# Side-chain swaps in a minibinder for a DUF6314 protein

The target is a DUF6314 domain-containing protein from Rhodobacterales.

Target sequence: MLSLAEFTGRWSLSREIADRLGGSGRFDGAAVFSPSPDGLLYEEEGSLTLARGGAFAAQRSYDWRDEGGTVAVHFADGAFFHRFALSERPEAAHFCAPDQYDVAYDFSAWPDWTSRWTVRGPRKDYEMTSRYRRAD

Starting binder: MKKRKVILIVDGKEIPVYAGTSLEEARKIIIEALGKNDEKKIESALIVTYLASPDPITAEMLDN

Here is the predicted structure of the unmutated complex.
């Protein structure tokens, strides 16, 4: 049974962004999970390269809160994002009107794991697939 | 509810665009900060804004 503590450490991160509306690209970098009061602090950083041109050094963070058999993910400002079970292929969703954000995690090849976000709305139609490999 | 910022850094300038802002409004903010001279920089910044919602991210445009 996978536990949140097993995520602790540094991960190599590659992300493909497929966007029907011209925003496709890729992100290459690292993610680090470190201890926090209620679970782990997730921080990622790397380079975002856009298919239509341009590159950015980008970073973001989340708080992954331990709820036993589930993880509650919060944005850096403390607001709730989504919750998922620590099962083999959990799914979750977040609605940020008018856009629907759906995620599918895949832990079946642990310690390699993936997340896939699908984002749909009146002006959004993209998918982000992130692949994590342990790097520490 | 407090809106989350996307912080773009272009030519050393911080350009705060709130997550969930329409692309039309975001474009106006970006043009006001950068001017109309470099349409490629404006387009790149707009794409990052589009992809970032709802996340509060920081993204610095890389020059060659």
């Amino acid at each position: 049974m996978l536990s949140l503590a097993e995520f602790t450490g540094r991960w190599s991160l590659s992300r493909e962004i497929a966007d029907r509306l011209g925003g496709s690209g890729r992100f290459d970098g690292a993610a680090v999970f470190s201890p926090s009061p209620d679970g782990l602090l997730y921080e990622e950083e790397g380079s975002l390269t856009l298919a239509r041109g341009g590159a950015f050094a980008a970073q973001r963070s989340y708080d992954w809160r331990d709820e036993g058999g589930t993880v509650a993910v919060h944005f850096a400002d403390g607001a709730f994002f989504h919750r998922f079970a620590l099962s083999e292929r959990p799914e979750a969703a977040h609605f940020c009107a008018p856009d629907q954000y759906d995620v599918a995690y895949d832990f079946s090849a642990w310690p390699d794991w993936t997340s896939r976000w699908t984002v749909r709305g009146p002006r959004k139609d993209y998918e982000m697939t992130s692949r994590y490999r342990r790097a520490d | 509810m407090k809106k989350r910022k996307v912080i773009l850094i272009v030519d050393g300038k911080e350009i705060p665009v709130y997550a969930g802002t329409s692309l039309e409004e975001a474009r106006k903010i970006i043009i006001e900060a950068l001017g109309k001279n470099d349409e490629k920089k404006i387009e790149s910044a707009l794409i990052v804004t589009y992809l970032a919602s709802p996340d509060p991210i920081t993204a610095e445009m890389l020059d060659n």

Every structure and every effect on binding described here comes from computation, not experiment.

## Trial 1: Ile57→Phe + Ala59→Val + Met61→Ile

Along the binder's third strand, Ile57 rests on target Arg60, while Ala59 and Met61 meet target Phe56. With all three swapped, the predicted hold on the target is far looser.

No reliable bound structure emerges. Bulkier or branched side chains may crowd this strand, though no single swap can be blamed. The starting design remains the incumbent, the best so far and the base for the next trial.

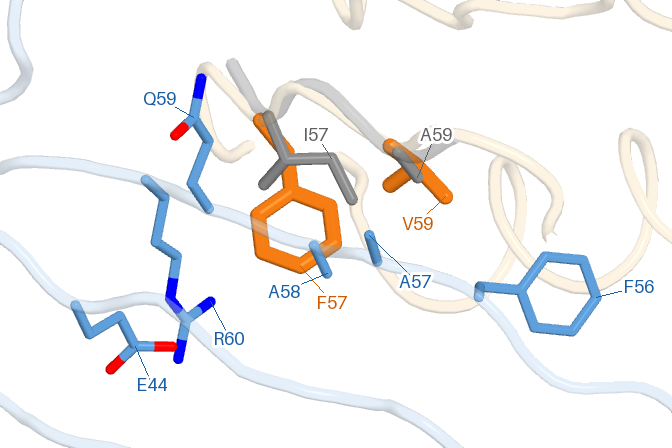
Ile57→Phe and Ala59→Val, with old side chains in gray, new ones in orange and target residues, including Phe56 and Arg60, in blue. Throughout, dashed lines are the polar contacts of just the one model drawn; only those that persist from model to model count as bonds in the text.

## Trial 2: Arg4→Val

Arg4, in a binder loop, lies against target Phe75 and forms a salt bridge with target Asp77. Once Arg4→Val is in the sequence, predicted affinity is much lower.

The variant cannot be placed with confidence. Valine has neither arginine's reach nor its charge, so this lone swap probably removes an anchor.

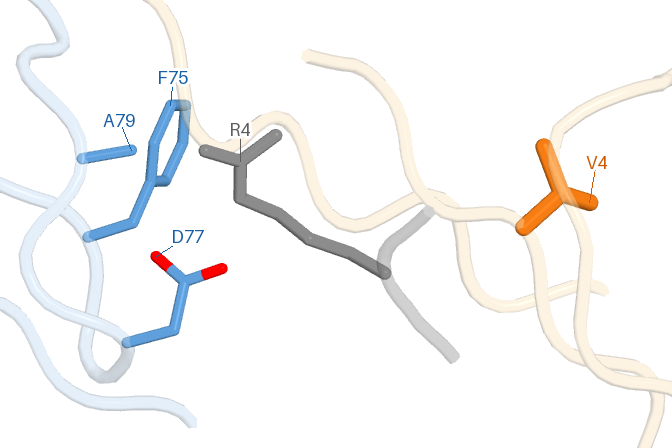
Arg4→Val overlaid on the incumbent's pose, with target Phe75 and Asp77.

## Trial 3: Ala45→Gly + Asp55→Leu + Met61→Ala

Binder Ala45 grazes target Phe56, and Met61 leans on it. Binder Asp55 forms a salt bridge with target Arg60 and a hydrogen bond with target Tyr62. Modelled binding with these swaps worsens sharply.

The bound arrangement is uncertain. Glycine may weaken the helix, leucine cannot make aspartate's polar bonds, and alanine offers the ring little cover.

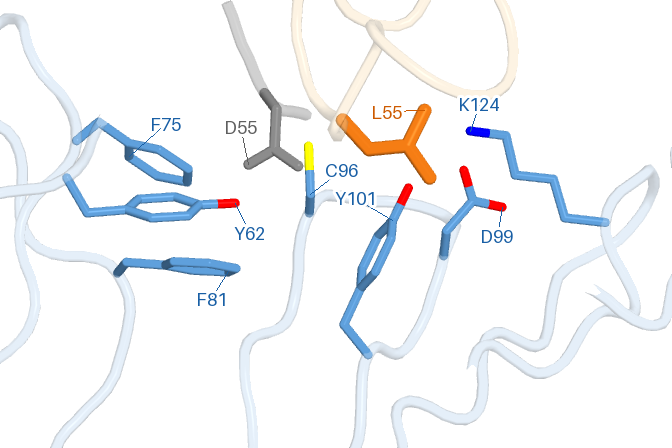
Asp55→Leu overlaid on the incumbent's pose, with target Tyr62, Phe75 and Tyr101.

## Trial 4: Arg4→Glu + Glu43→Met + Leu51→Lys

Binder Arg4 and Glu43 pair with target Asp77 and Arg52, respectively, while Leu51 nestles among the target's Ile17, Tyr126 and Met128. Following these swaps, the binder is expected to bind far more weakly.

There is no dependable structure to inspect. Plausible costs include an acid facing target Asp77 and a charge in a hydrophobic patch.

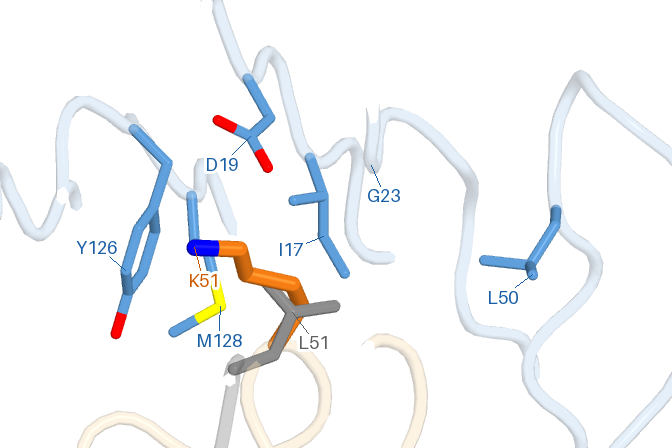
Leu51→Lys with target Ile17, Tyr126 and Met128.

## Trial 5: Ser44→Asp + Ile47→Val + Asp55→Arg

On the binder's second helix, Ser44 hydrogen-bonds to the backbone of target Gly53, and Ile47 touches the target's Gly23, Leu50 and Arg52. Binder Asp55 pairs with target Arg60. The calculations indicate that these swaps strongly disfavor complex formation.

The geometry is unresolved, but an arginine at 55 could turn attraction to target Arg60 into repulsion.

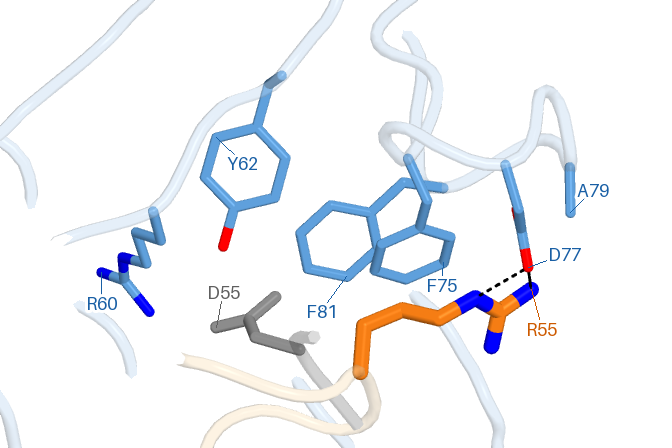
Asp55→Arg with target Arg60, Tyr62 and Phe75.

## Trial 6: Arg4→Val + Tyr50→Phe + Ser53→Tyr

Binder Arg4 reaches target Asp77, Tyr50 hydrogen-bonds to target Asp19, and the backbone of Ser53 bonds to target Tyr101. The computed effect of swapping all three is a much looser grip.

Again, no convincing complex forms. Arg4→Val is very costly by itself, so little can be concluded about its companions.

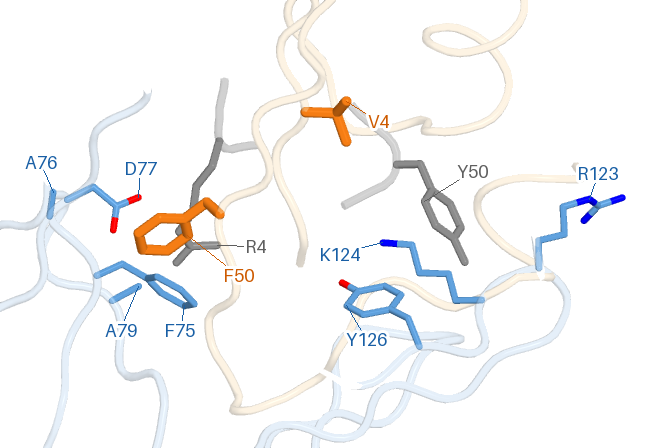
Tyr50→Phe and Arg4→Val overlaid on the incumbent's pose, with target Phe75, Asp77, Lys124 and Tyr126.

## Trial 7: Tyr50→Arg + Pro54→Leu + Leu62→Lys

Binder Tyr50 lies against target Asp19, Lys124 and Tyr126. Pro54 sits on target Phe75, Cys96 and Tyr101, and Leu62 covers target Ala55, Phe56 and Ala57. Once these swaps are in, predicted affinity is about unchanged, and the incumbent stays.

Arg50 forms a salt bridge with target Asp19 and a hydrogen bond to the backbone of target Leu21. Leu54 and Lys62 keep their predecessors' partners. The swaps may each be harmless here, or gains may offset losses.

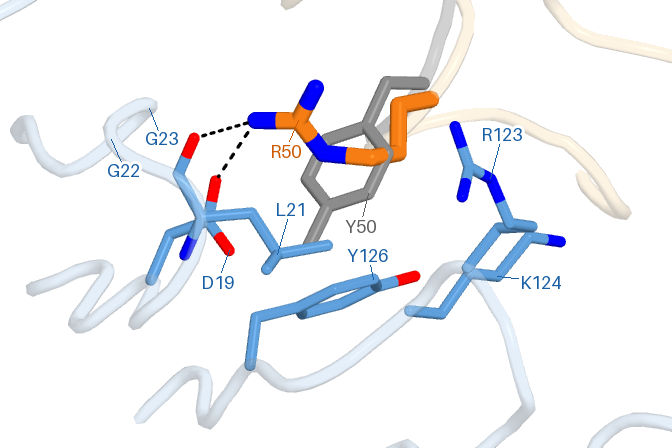
Tyr50→Arg with target Asp19, Leu21 and Tyr126.

## Trial 8: Met61→Tyr

Binder Met61 extends from the third strand onto target Phe56. Predicted binding with Met61→Tyr improves, and this variant becomes the incumbent.

Tyr61 touches the same residue. A broad, rigid ring probably fits against phenylalanine better than a flexible methionine does.

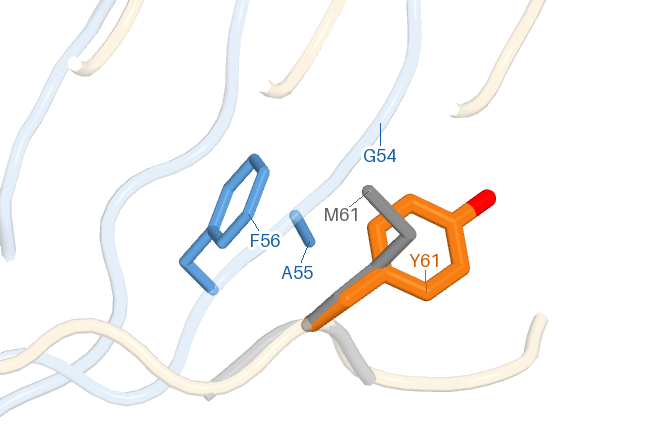
Met61→Tyr with target Gly54, Ala55 and Phe56.

## Trial 9: Leu62→Lys

Binder Leu62 covers target Ala55 through Ala57, and its backbone bonds to that of target Ala55. Following Leu62→Lys alone, the binder is predicted to bind more weakly, so leucine stays.

Lys62 has the same contacts, which leaves the drop unexplained. Leucine may better suit this nonpolar surface, a preference that the accompanying swaps could have masked in trial 7.

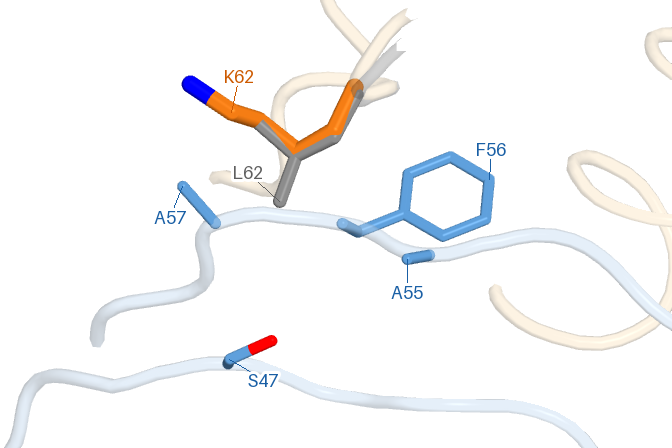
Leu62→Lys with target Ala55, Phe56 and Ala57.

## Trial 10: Val48→Ile + Pro54→Lys + Leu62→Ile

Binder Val48 and Leu62 both touch target Phe56, while Pro54 meets target Phe75, Cys96 and Tyr101. In the calculations, this combination disfavors complex formation.

Ile48 adds a contact with target Leu48, and Ile62 keeps leucine's partners. Lys54 trades target Phe75 and Cys96 for Phe81 and approaches the positive charge of target Arg60. That repulsion is a likely contributor, though it is not tested separately.

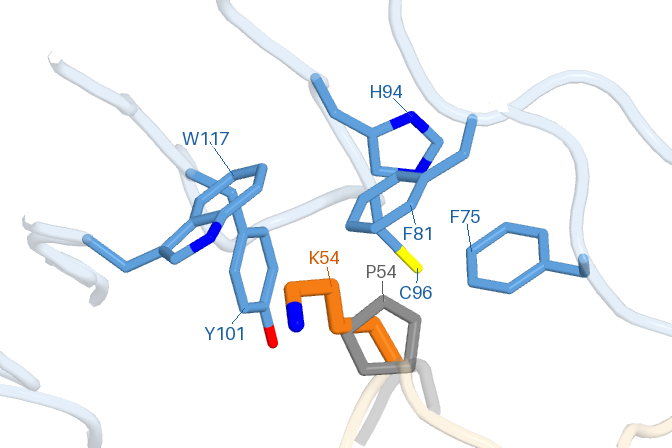
Pro54→Lys with target Phe75, Phe81, Cys96 and Tyr101.

## Trial 11: Tyr50→Gln + Leu51→Val + Glu60→Asp

Binder Tyr50 bonds to target Asp19, Leu51 sits among target Ile17, Tyr126 and Met128, and Glu60 pairs backbones with target Ala57. The modelled hold after these swaps is far looser.

Asp60 preserves the pairing, but Gln50 only brushes the target, and Val51 retains just target Tyr126. Binder Glu43 also loses its salt bridge. Shrinking two neighboring helix residues at once may remove too much support.

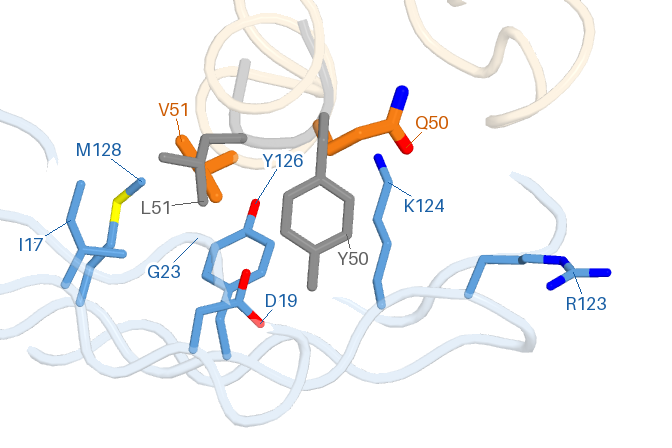
Leu51→Val and Tyr50→Gln with target Ile17, Asp19, Tyr126 and Met128.

## Trial 12: Leu8→Arg + Ala45→Met + Leu51→Arg

Binder Leu8 has no lasting target contact, Ala45 skims target Phe56, and Leu51 occupies its hydrophobic patch. Once all three are swapped, computed affinity is much lower.

Arg8 stays out of the interface, and Met45 settles on target Phe56. Arg51 bonds to the backbone of target Gly23 but loses target Met128, while binder Tyr50 and Glu43 let go of target Asp19 and Arg52. As in trial 4, a charge at 51 may suit the patch poorly.

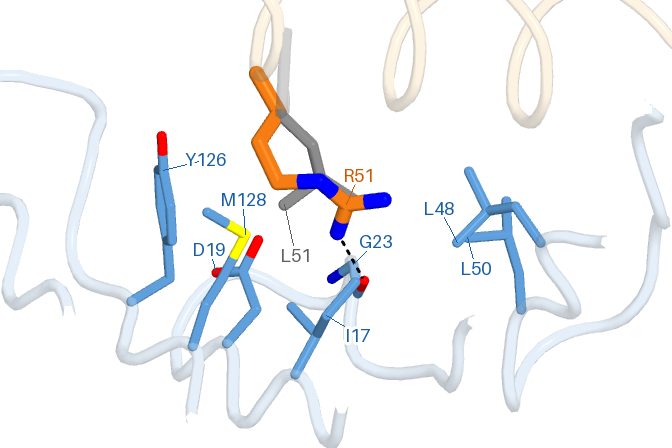
Leu51→Arg with target Ile17, Gly23, Tyr126 and Met128.

## Trial 13: Ile7→Thr + Asp55→Thr + Ile57→Leu

Binder Ile7 makes no consistent contact, Asp55 bonds to target Arg60 and Tyr62, and Ile57 rests on that same arginine. Predicted binding with these swaps improves, and all three join Tyr61 in the incumbent.

Thr55 exchanges the salt bridge for a hydrogen bond to target Arg60 and touches target Phe75 and Phe81. Leu57 stays on the arginine, Thr7 remains uninvolved, and binder Val48 reaches target Leu48. Threonine's hydroxyl and methyl may suit this partly polar, partly aromatic site, but the gain belongs to the set.

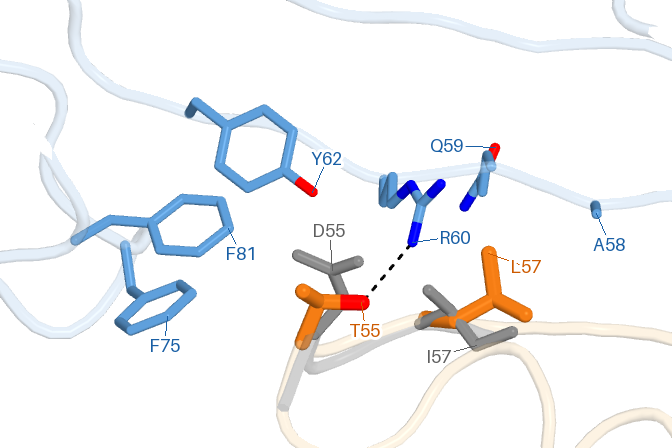
Asp55→Thr and Ile57→Leu with target Arg60, Phe75 and Phe81.

## Trial 14: Arg4→Phe + Glu43→Arg + Leu62→Val

Binder Arg4 and Glu43 form salt bridges with target Asp77 and Arg52, and Leu62 lies over target Ala55 through Ala57. Following these swaps, the binder is expected to bind much more weakly.

Its position on the target is unclear. Neither salt bridge can survive these swaps, and Arg43 could repel target Arg52.

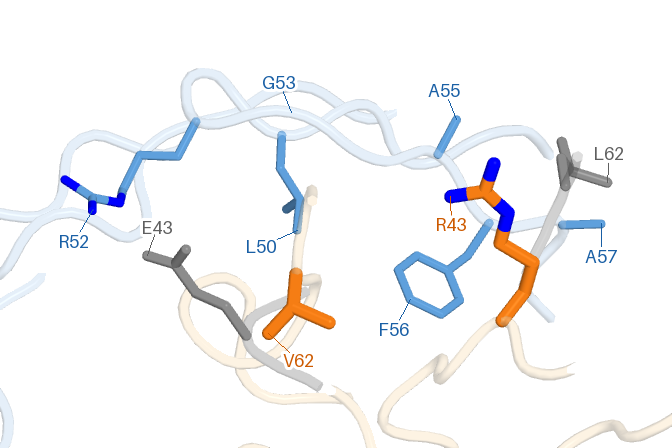
Leu62→Val and Glu43→Arg overlaid on the incumbent's pose, with target Arg52, Ala55 and Phe56.

## Trial 15: Leu62→Gly

Binder Leu62 supplies both a backbone bond to target Ala55 and side-chain packing around target Phe56. The calculations indicate that Leu62→Gly heavily disfavors the complex.

Gly62 keeps the bond but loses the packing, and binder Thr55 shifts away from target Phe75 and Phe81. Backbone pairing alone seems insufficient here, and glycine's flexibility may add to the cost.

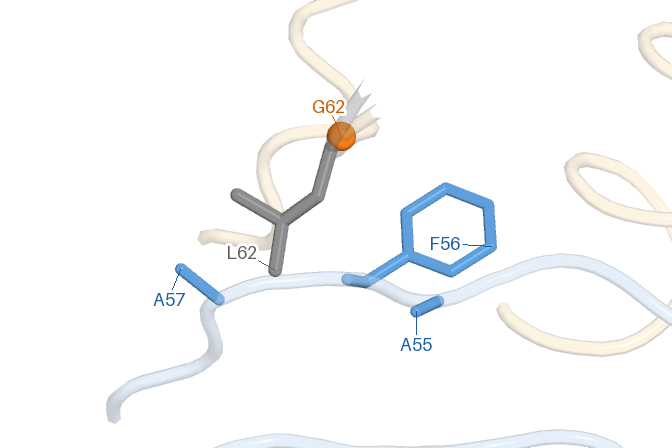
Leu62→Gly with target Ala55, Phe56 and Ala57.

## Trial 16: Ala33→Gly + Tyr50→Arg + Pro56→Asp

Ala33, in the binder's first helix, has no regular target partner. Tyr50 touches target Asp19, Leu21, Lys124 and Tyr126, and Pro56 meets target Phe75. The predicted effect of these swaps is a tighter hold, and all three enter the incumbent.

Arg50 gives up tyrosine's packing for a salt bridge with target Asp19 and a bond to the backbone of target Leu21. Asp56 only grazes target Arg60 and Ala76, and Gly33 stays clear. The charge pair may help, but Arg50 also appears in the neutral trial 7, so its own share is uncertain.

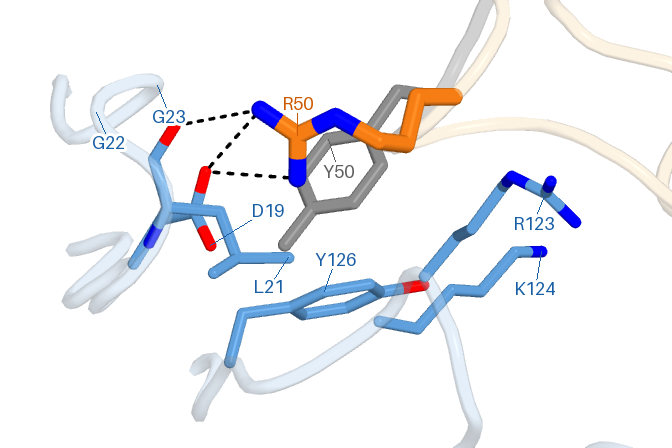
Tyr50→Arg with target Asp19, Leu21 and Lys124.

## Trial 17: Leu51→Val

Binder Leu51 still lies among target Ile17, Tyr126 and Met128. Once Leu51→Val is in the sequence, modelled affinity is about the same, and the incumbent keeps leucine.

Val51 loses target Met128 but touches target Ile17, Asp19 and Tyr126. The backbone bond to that tyrosine passes from binder position 51 to Ser53. A smaller hydrophobe appears adequate here, so trial 11's drop probably depends on its other swaps or its different background.

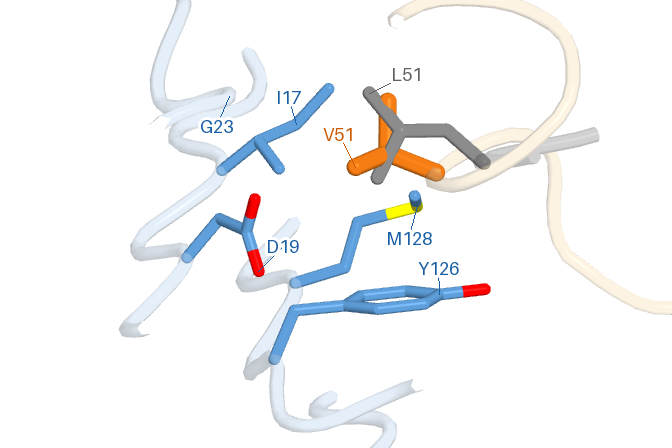
Leu51→Val with target Ile17, Asp19, Tyr126 and Met128.

## Trial 18: Thr49→Tyr + Arg50→Tyr + Asp56→Pro

Binder Thr49 has no stable contact, Arg50 pairs with target Asp19, and Asp56 skims target Arg60 and Ala76. Predicted binding with these swaps holds roughly level, so the incumbent stands.

Tyr50 regains its hydrogen bond to target Asp19 and its place against target Lys124 and Tyr126. Pro56 returns to target Phe75, binder Glu43 pairs with target Arg52 again, and Tyr49 finds no partner. The two sets of contacts seem comparably useful.

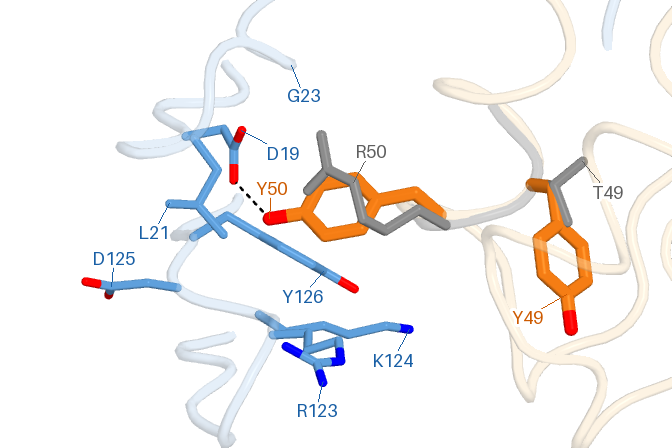
Arg50→Tyr and Thr49→Tyr with target Asp19, Lys124 and Tyr126.

## The resulting design

The best design overall is the one from trial 16, with far better predicted binding than the start and a confidently modelled interface. It carries Ile7→Thr + Ala33→Gly + Tyr50→Arg + Asp55→Thr + Pro56→Asp + Ile57→Leu + Met61→Tyr.

Final binder: MKKRKVTLIVDGKEIPVYAGTSLEEARKIIIEGLGKNDEKKIESALIVTRLASPTDLTAEYLDN

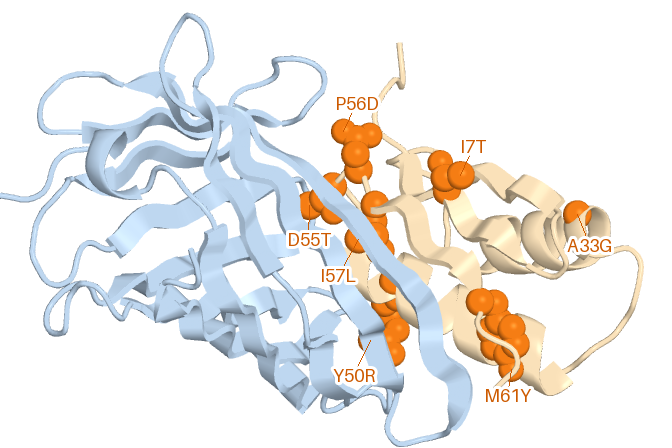
The whole final complex, with the target in pale blue, the binder in pale orange and side chains that differ from the start as orange spheres.

## What this target wants

The predictions favor a binder whose residues 58, 60 and 62 pair backbones with the target strand at Gln59, Ala57 and Ala55, with largely nonpolar side chains around target Phe56. Single swaps support tyrosine over methionine at binder position 61, and leucine over lysine or glycine at 62. They also support keeping binder Arg4, which reaches target Phe75 and Asp77.

On the binder's second helix, the favored designs give target Asp19 a partner at position 50, either arginine or tyrosine. Position 51 presents a hydrophobe to target Ile17 and Tyr126: leucine, or valine alongside Arg50. Near target Arg60, binder Thr55 and Leu57 are favored, though only as part of a combination.

The predictions argue most clearly against replacing Arg4 with valine or stripping the side chain from 62. Combined swaps also warn, less certainly, against glutamine at 50, a positive charge at 51, and positive charges at 54 or 55 beside target Arg60.